Swapping side chains on a nanobody against GlpE

The target was the thiosulfate sulfurtransferase GlpE from Cyanobacteriota: MASISSTQSNVIDLSPAEWVQSSKPLRLLDVRSRFEYTLFHAPNAINLSLPRILMAPVPLLRNWALPKWFWDLSKDEPIAIICLTAHRSPIAAQILANVGFTQVFNVTGGMMAWRKAGLPVCKGHSA

The starting nanobody, numbered sequentially rather than by an antibody scheme, was: QVKLEESGGGSVQTGGSLRLTCAASGRTSSLYRMGWFRQAPGKEREFVSGIRWSDGDTGYADSVKGRFTISRDNAKNTVDLQMNSLKPEDTAIYYCAAVPVGLGRNFGRLELYWGQGTQVTVSS

In silico complex, binder last:
């Protein structure tokens, strides 16, 4: 009994252009380092670095890893994940899907594709 | 791999102080966070205090704020926990924990290392 093969992920790929054209606002998480985020980031993106997200599935580390407001989100909250070149964001997206978020999006091409598309960028620690 | 060695545990009376030290050795170049957890008899292990290696940002459990102070020494790869105004409810085994982040090909892999623990006993 019991096949253990991994099945389909709940993570959906989304280009920067598709994200901008969405009819509903998606929460955007930038999983790059604080330094990278400060240099430039997408408007309204929240920085939660991949190391923080890696700690999230471990119950003992949960409240050390991520802030209370994040854990207070509905698991149905649509969340898009972006990094620099989309190497880190699929990992973070899968972790969030594994901890119960049902609408997780991976922004393909990351901030590099974002900038190439001519989309606006911000600087600094946050708004 | 990272090896952690705690020291400084012992017995004190209520109101007393102890200082715990955790020394990290091995692959310490990728340390992200270090901290302290504790486990009292019959209870689950709980977070006490932590420090981010890069900039020294600290965090504390509510039960210890104002009484405990965490600090780091990057040159020695140590963290200290100064515990003041100790109470009987602080009695526990205190564990050092280290969270390095993966390098290069290990990117995206969580590593979590624990010390062997040191007993702290606070008597009335």
């Amino acid at each position: 009994m019991a096949s253990i093969s991994s099945t389909q992920s709940n993570v959906i790929d989304l280009s920067p252009a598709e994200w901008v054209q969405s009819s509903k606002p998606l929460r955007l998480l930038d999983v790059r380092s604080r330094f990278e985020y400060t240099l430039f980031h997408a408007p309204n993106a929240i920085n939660l670095s991949l190391p923080r997200i890696l700690m999230a599935p471990v119950p003992l580390l949960r409240n050390w890893a991520l802030p209370k407001w994040f854990w207070d989100l509905s698991k149905d909250e649509p969340i898009a994940i972006i990094c620099l070149t989309a190497h880190r964001s699929p990992i973070a997206a899968q972790i969030l899907a594994n901890v119960g978020f049902t609408q997780v999006f991976n922004v393909t091409g990351g901030m590099m594709a974002w900038r190439k598309a001519g989309l606006p960028v911000c600087k600094g620690h946050s708004a | 791999q990272v090896k952690l060695e705690e020291s400084g545990g012992g017995s004190v009376q209520t109101g007393g102080s102890l200082r715990l030290t955790c020394a990290a050795s091995g692959r310490t170049s990728s340390l992200y966070r270090m901290g302290w957890f504790r486990q009292a008899p019959g209870k689950e292990r709980e977070f006490v205090s932590g420090i981010r290696w890069s900039d020294g940002d600290t965090g504390y459990a509510d039960s210890v704020k104002g009484r405990f102070t965490i600090s780091r020494d990057n040159a020695k790869n140590t963290v200290d926990l100064q515990m003041n105004s100790l109470k009987p409810e602080d009695t526990a085994i205190y564990y050092c924990a280290a969270v390095p982040v993966g390098l290069g090909r290990n990117f995206g892999r969580l590593e979590l290392y624990w010390g062997q623990g040191t007993q702290v006993t606070v008597s009335s």

All structures and binding effects here came from computation, not measurement.

The first candidate was R52E/L110M. The binder's R52, in CDR2, had no steady contact, while L110, in CDR3, packed against the target's L54 and M55. With both swapped in, the nanobody ended up a stronger predicted binder, and this became the template. E52 also found no steady partner, and M110 lay against the target's M55 and L61. Flexible methionine may have fitted that greasy patch well, or shedding a positive charge may have suited a target with arginines near the site. Neither swap was tested alone.

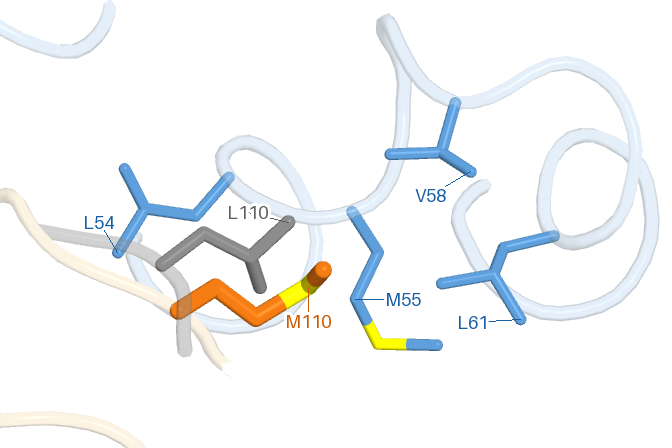
L110M beside the target's L54, M55, V58 and L61, with the old side chain gray, the new one orange and target residues blue. The close-ups each come from a single predicted structure, whose polar contacts are dashed; a bond that most other predictions lack is treated as absent in the text.

Next came G50Y/R109L. G50, in CDR2, only grazed the target's W64, and R109, in CDR3, grazed its L54. The predicted hold on the target was far looser, and no convincing bound arrangement emerged. A tyrosine ring may not have fitted where glycine left space beside W64, though the second swap could also have contributed.

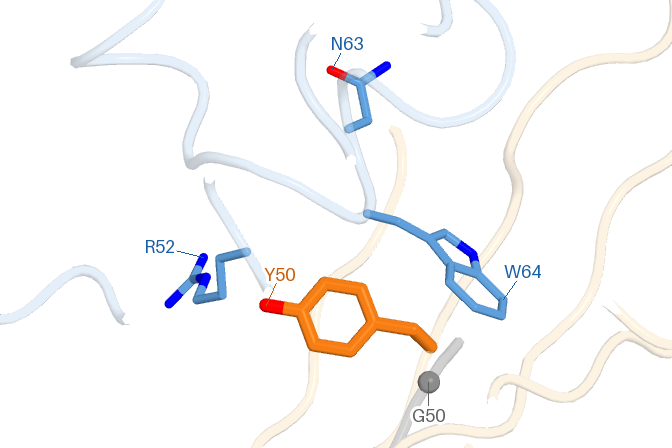
G50Y with the target's R52, N63 and W64.

D55G removed a CDR2 side chain that just brushed the target's R34. Placed in the template, it shifted predicted binding unfavorably. G55 brushed the same residue, so the contacts explained little. Aspartate may have offered a loose attraction to the arginine, or glycine may have made the loop too floppy.

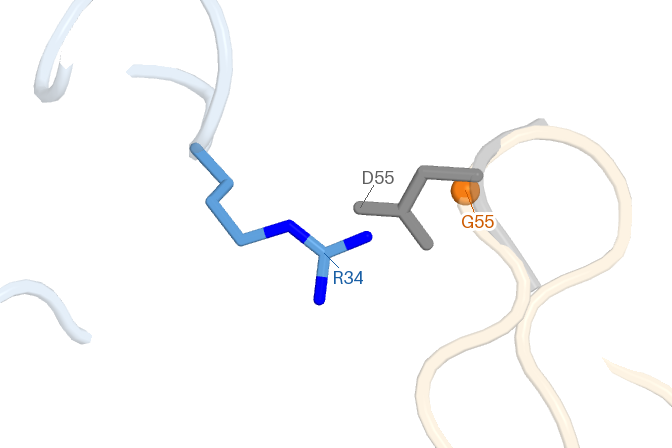
D55G with the target's R34.

R109S shortened the CDR3 arginine that skimmed the target's L54. Swapping it in gave a weaker predicted binder. S109 had no steady contact, and the losses spread: the binder's R33 lost its hydrogen bond to the backbone of target W64, F107 left target L50, and M110 left target L61. The arginine perhaps helped position CDR3 despite touching so little itself.

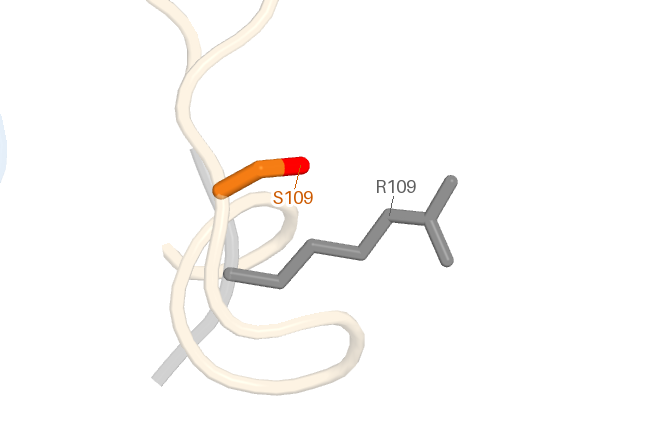
R109S, with the old binder laid onto the new pose and no target residue close enough to draw.

R33L changed a busy CDR1 residue. R33 packed against the target's R52, M55 and W64 and hydrogen-bonded to the W64 backbone, although it also put a positive charge near that of target R52. The modelled grip loosened. L33 kept the M55 and W64 packing but made no hydrogen bond, the binder shifted, and its F107 came away from target L50. Arginine's reach and polar tip were probably worth more than the charge repulsion cost.

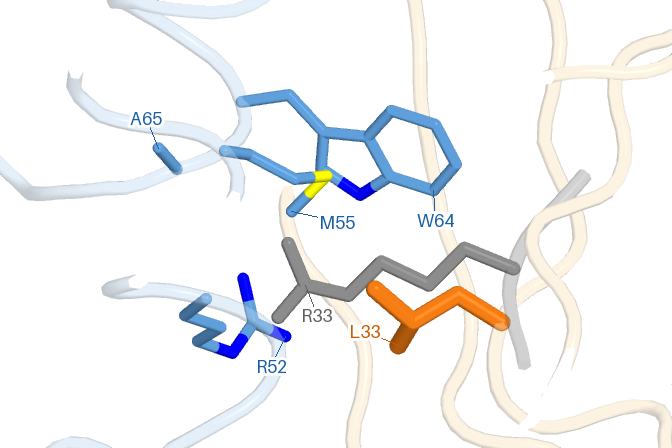
R33L with the target's R52, M55, W64 and A65.

R33I/M110F changed that arginine along with the methionine resting on the target's M55 and L61. In the template, the pair moved predicted binding sharply for the worse. I33 packed on target M55 and W64 without the hydrogen bond, and F110 added target V58 to the methionine's partners. The binder's E52 even gained a hydrogen bond to target S49 and a salt bridge to target R52, while its D55 bonded to the backbone of target R34. New contacts were therefore no guarantee of improvement. Losing R33 was a plausible cause, but the phenylalanine's share could not be separated.

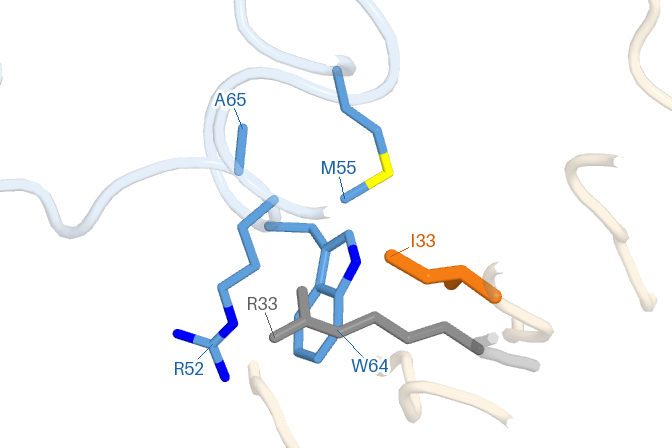
R33I with the target's R52, M55, W64 and A65.

G50I put a branched side chain on the glycine at the edge of the target's W64. The result was a far weaker predicted binder, with no reliable placement on the target. This time position 50 had changed alone, suggesting that the tryptophan needed the space glycine left open.

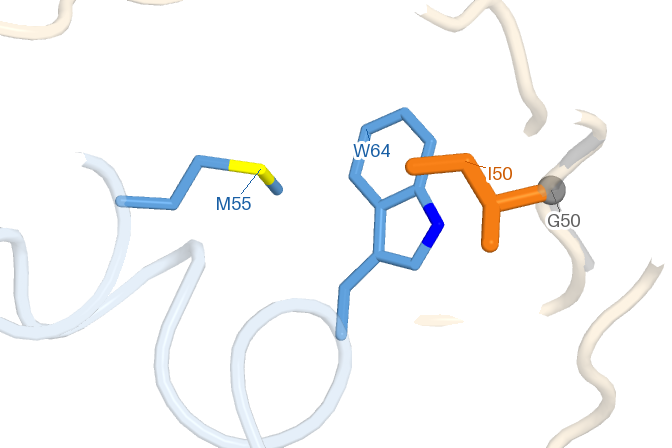
G50I, with the variant laid onto the earlier design's pose, near the target's M55 and W64.

G35A added a methyl group to a CDR1 glycine that also lightly touched the target's W64. The predicted hold was looser. A35 did pack against W64, but the binder moved and its F37 lost that tryptophan. R33 traded its hydrogen bond from the backbone of target W64 to that of P51, and the binder's D57 gained a salt bridge to target R52. Even one methyl seemed enough to nudge W64 out of its seat.

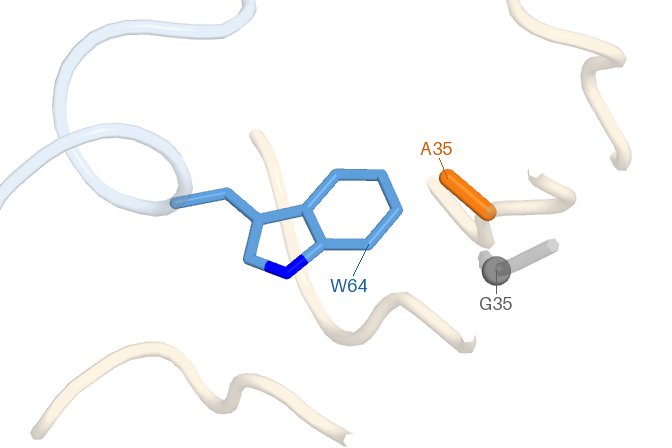
G35A with the target's W64.

M110Y replaced the methionine lying on the target's M55 and L61. It left predicted binding about where it was, and the template kept methionine. Y110 packed on target L54 and M55. The binder's A97 and L112 picked up target W64 and its F47 picked up N63, while R33 and V99 lost target M55. The patch apparently had room for a ring, with gains and losses roughly cancelling.

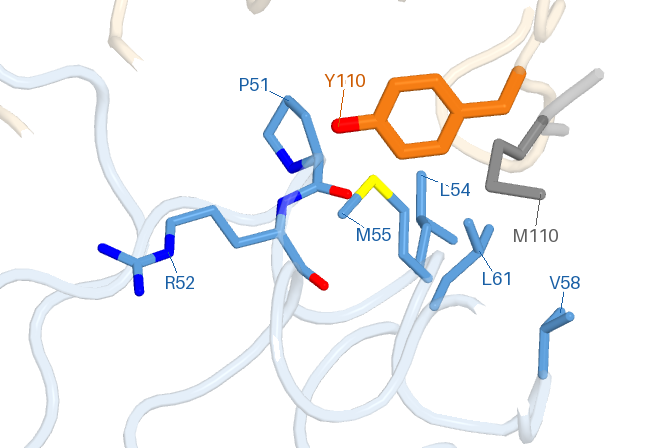
M110Y with the target's P51, R52, L54, M55, V58 and L61.

R33D reversed the charge of the arginine that lay against the target's R52, M55 and W64 and bonded to the W64 backbone. Swapping it in made a far weaker predicted binder, with no trustworthy pose. An acid near target R52 might look attractive, but aspartate is short, cannot donate that hydrogen bond when charged, and is costly to bury against methionine and tryptophan. Those drawbacks likely dominated.

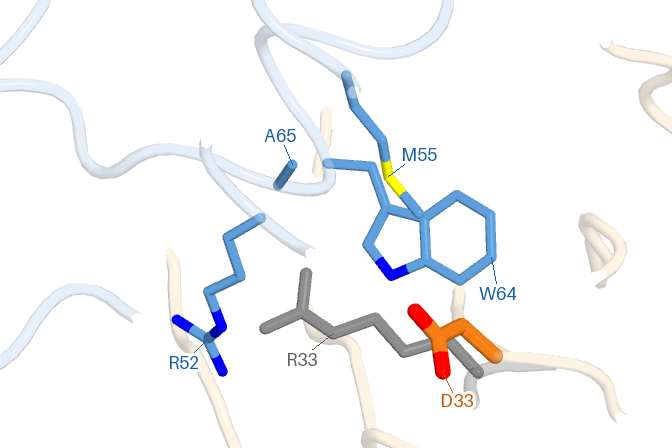
R33D with the target's R52, M55, W64 and A65.

Y32S trimmed a CDR1 tyrosine that hydrogen-bonded to the target's S49 and packed on its P51 and M55. The computed hold was neither clearly tighter nor looser, so the template stood. S32 kept only a glancing contact with P51. The tyrosine evidently contributed less than its contacts suggested.

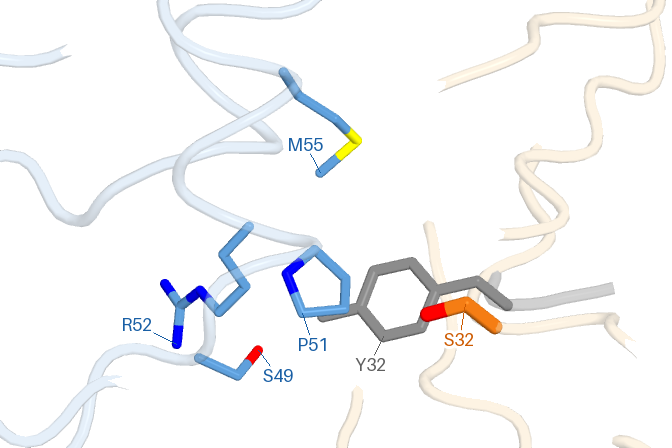
Y32S with the target's S49, P51, R52 and M55.

Y32L tried an aliphatic side chain in place of the same ring by the target's S49, P51 and M55. Predicted binding stayed about level, and the swap was not kept. L32 packed on P51 and the binder shifted. Its R33 moved away from target R52 and bonded to the backbone of P51 instead of W64, F47 gained target N63, and V99 lost target M55. Position 32 looked tolerant, and R33 seemed able to change backbone partners.

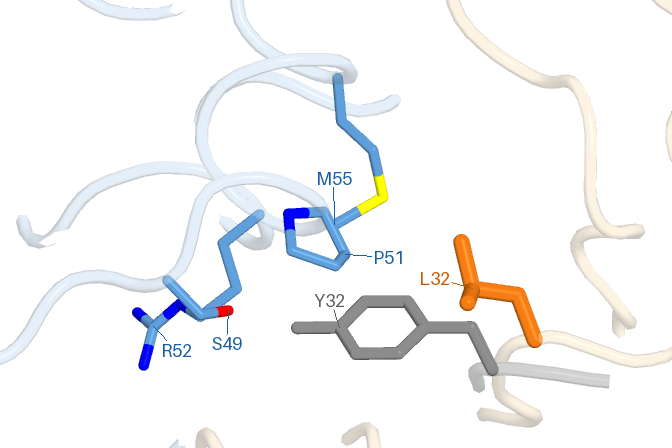
Y32L with the target's S49, P51, R52 and M55.

P100A replaced a CDR3 proline with no steady target contact. Swapping it in produced a much stronger predicted binder, which became the new template. A100 had no steady contact either. The binder's F107 gained the target's H87, while M110 lost target M55 and L61, hardly an explanation for so large a gain. Proline restricts the backbone, so removing it may have let CDR3 settle into a more suitable shape.

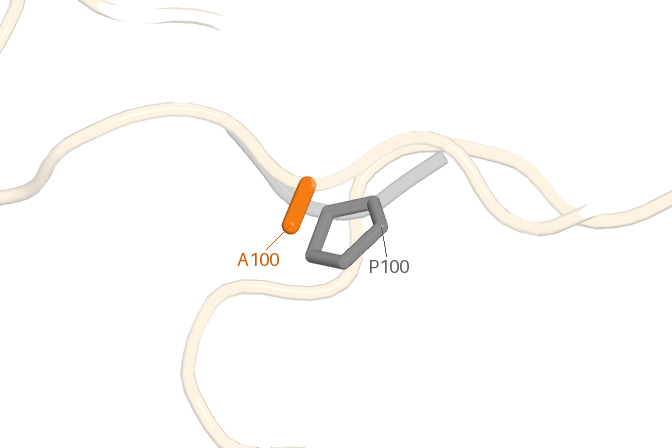
P100A, with no target residue close enough to draw.

Y32I/M34F changed two CDR1 residues. In this template Y32 packed on the target's P51 and M55, and M34 made only faint contact with its W64. The predicted grip slackened. I32 kept P51, and F34 still scarcely met W64. In CDR3, V101 moved from target P51 to L54, F107 lost target H87, and M110 regained target M55 and L61. The earlier tolerance at position 32 cast some suspicion on the bulky F34, but neither swap was isolated.

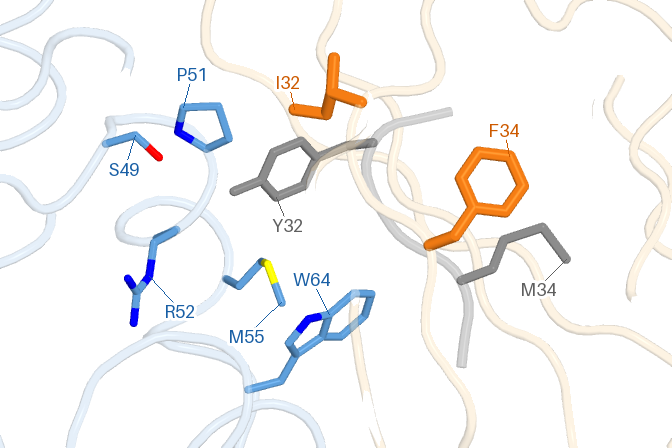
Y32I/M34F with the target's S49, P51, R52, M55 and W64.

G50D placed an acid at the glycine bordering the target's W64. In the template, it shifted predicted binding heavily in the unfavorable direction, and no credible complex formed. Aromatic, branched and charged replacements had now shared this result, pointing more to a lack of room than to any one chemistry.

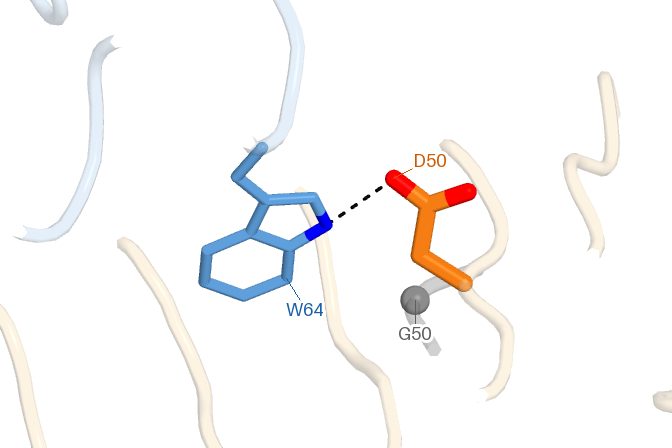
G50D with the target's W64.

G108A added a methyl to a CDR3 glycine that skirted the target's L54 and I91. Swapping it in gave a stronger predicted binder, and it was kept. A108 packed against both residues. The binder's L103 took up target L50, while F107 let go of target L50, H87 and R88. The methyl probably filled a small hydrophobic gap, and may also have steadied the loop.

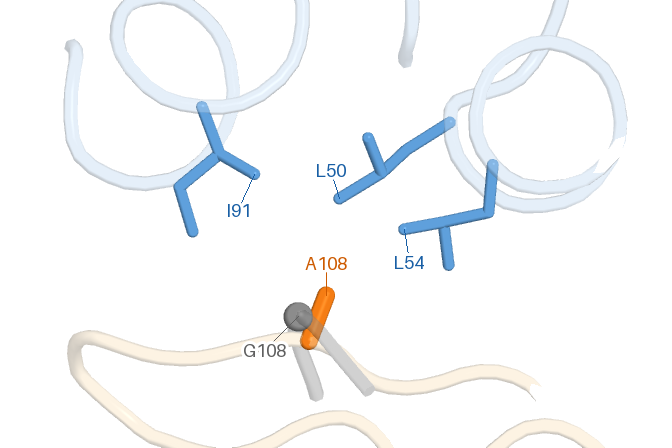
G108A with the target's L50, L54 and I91.

The best design overall carried R52E/P100A/G108A/L110M. It had a confidently modelled interface and was predicted to bind far better than the starting nanobody.

Its sequence was: QVKLEESGGGSVQTGGSLRLTCAASGRTSSLYRMGWFRQAPGKEREFVSGIEWSDGDTGYADSVKGRFTISRDNAKNTVDLQMNSLKPEDTAIYYCAAVAVGLGRNFARMELYWGQGTQVTVSS

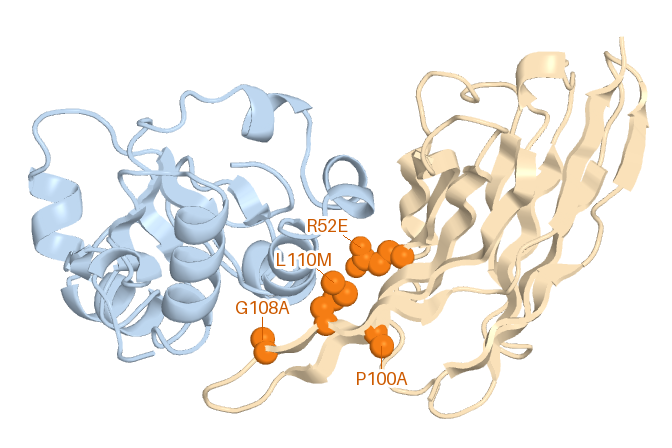
The final complex, with the target pale blue, the binder pale orange and side chains that differ from the start as orange spheres.

The predictions favored a binder that covered GlpE's mostly helical, hydrophobic patch while leaving room for the target's W64. The binder's R33, F37, F47 and V99 surrounded that tryptophan, and F37, R45, L112 and W114 covered the target's L60 and L61, though of these only R33 was varied. Arginine was preferred there, probably for combining long-chain packing with a hydrogen bond to the target's backbone. Glycine was preferred at binder positions 35 and 50.

In CDR3, the predictions favored alanine over proline at 100 and a small hydrophobic side chain at 108, against the target's L54 and I91. The binder's V101, L103 and R105 completed the interface at target P51, L50 and H87. Position 110 accepted methionine or tyrosine, and position 32 accepted tyrosine, serine or leucine. The things to avoid were added bulk beside the target's W64, a shorter or acidic residue at binder position 33, and stripping down the binder's D55 or R109 just because they seemed to touch so little.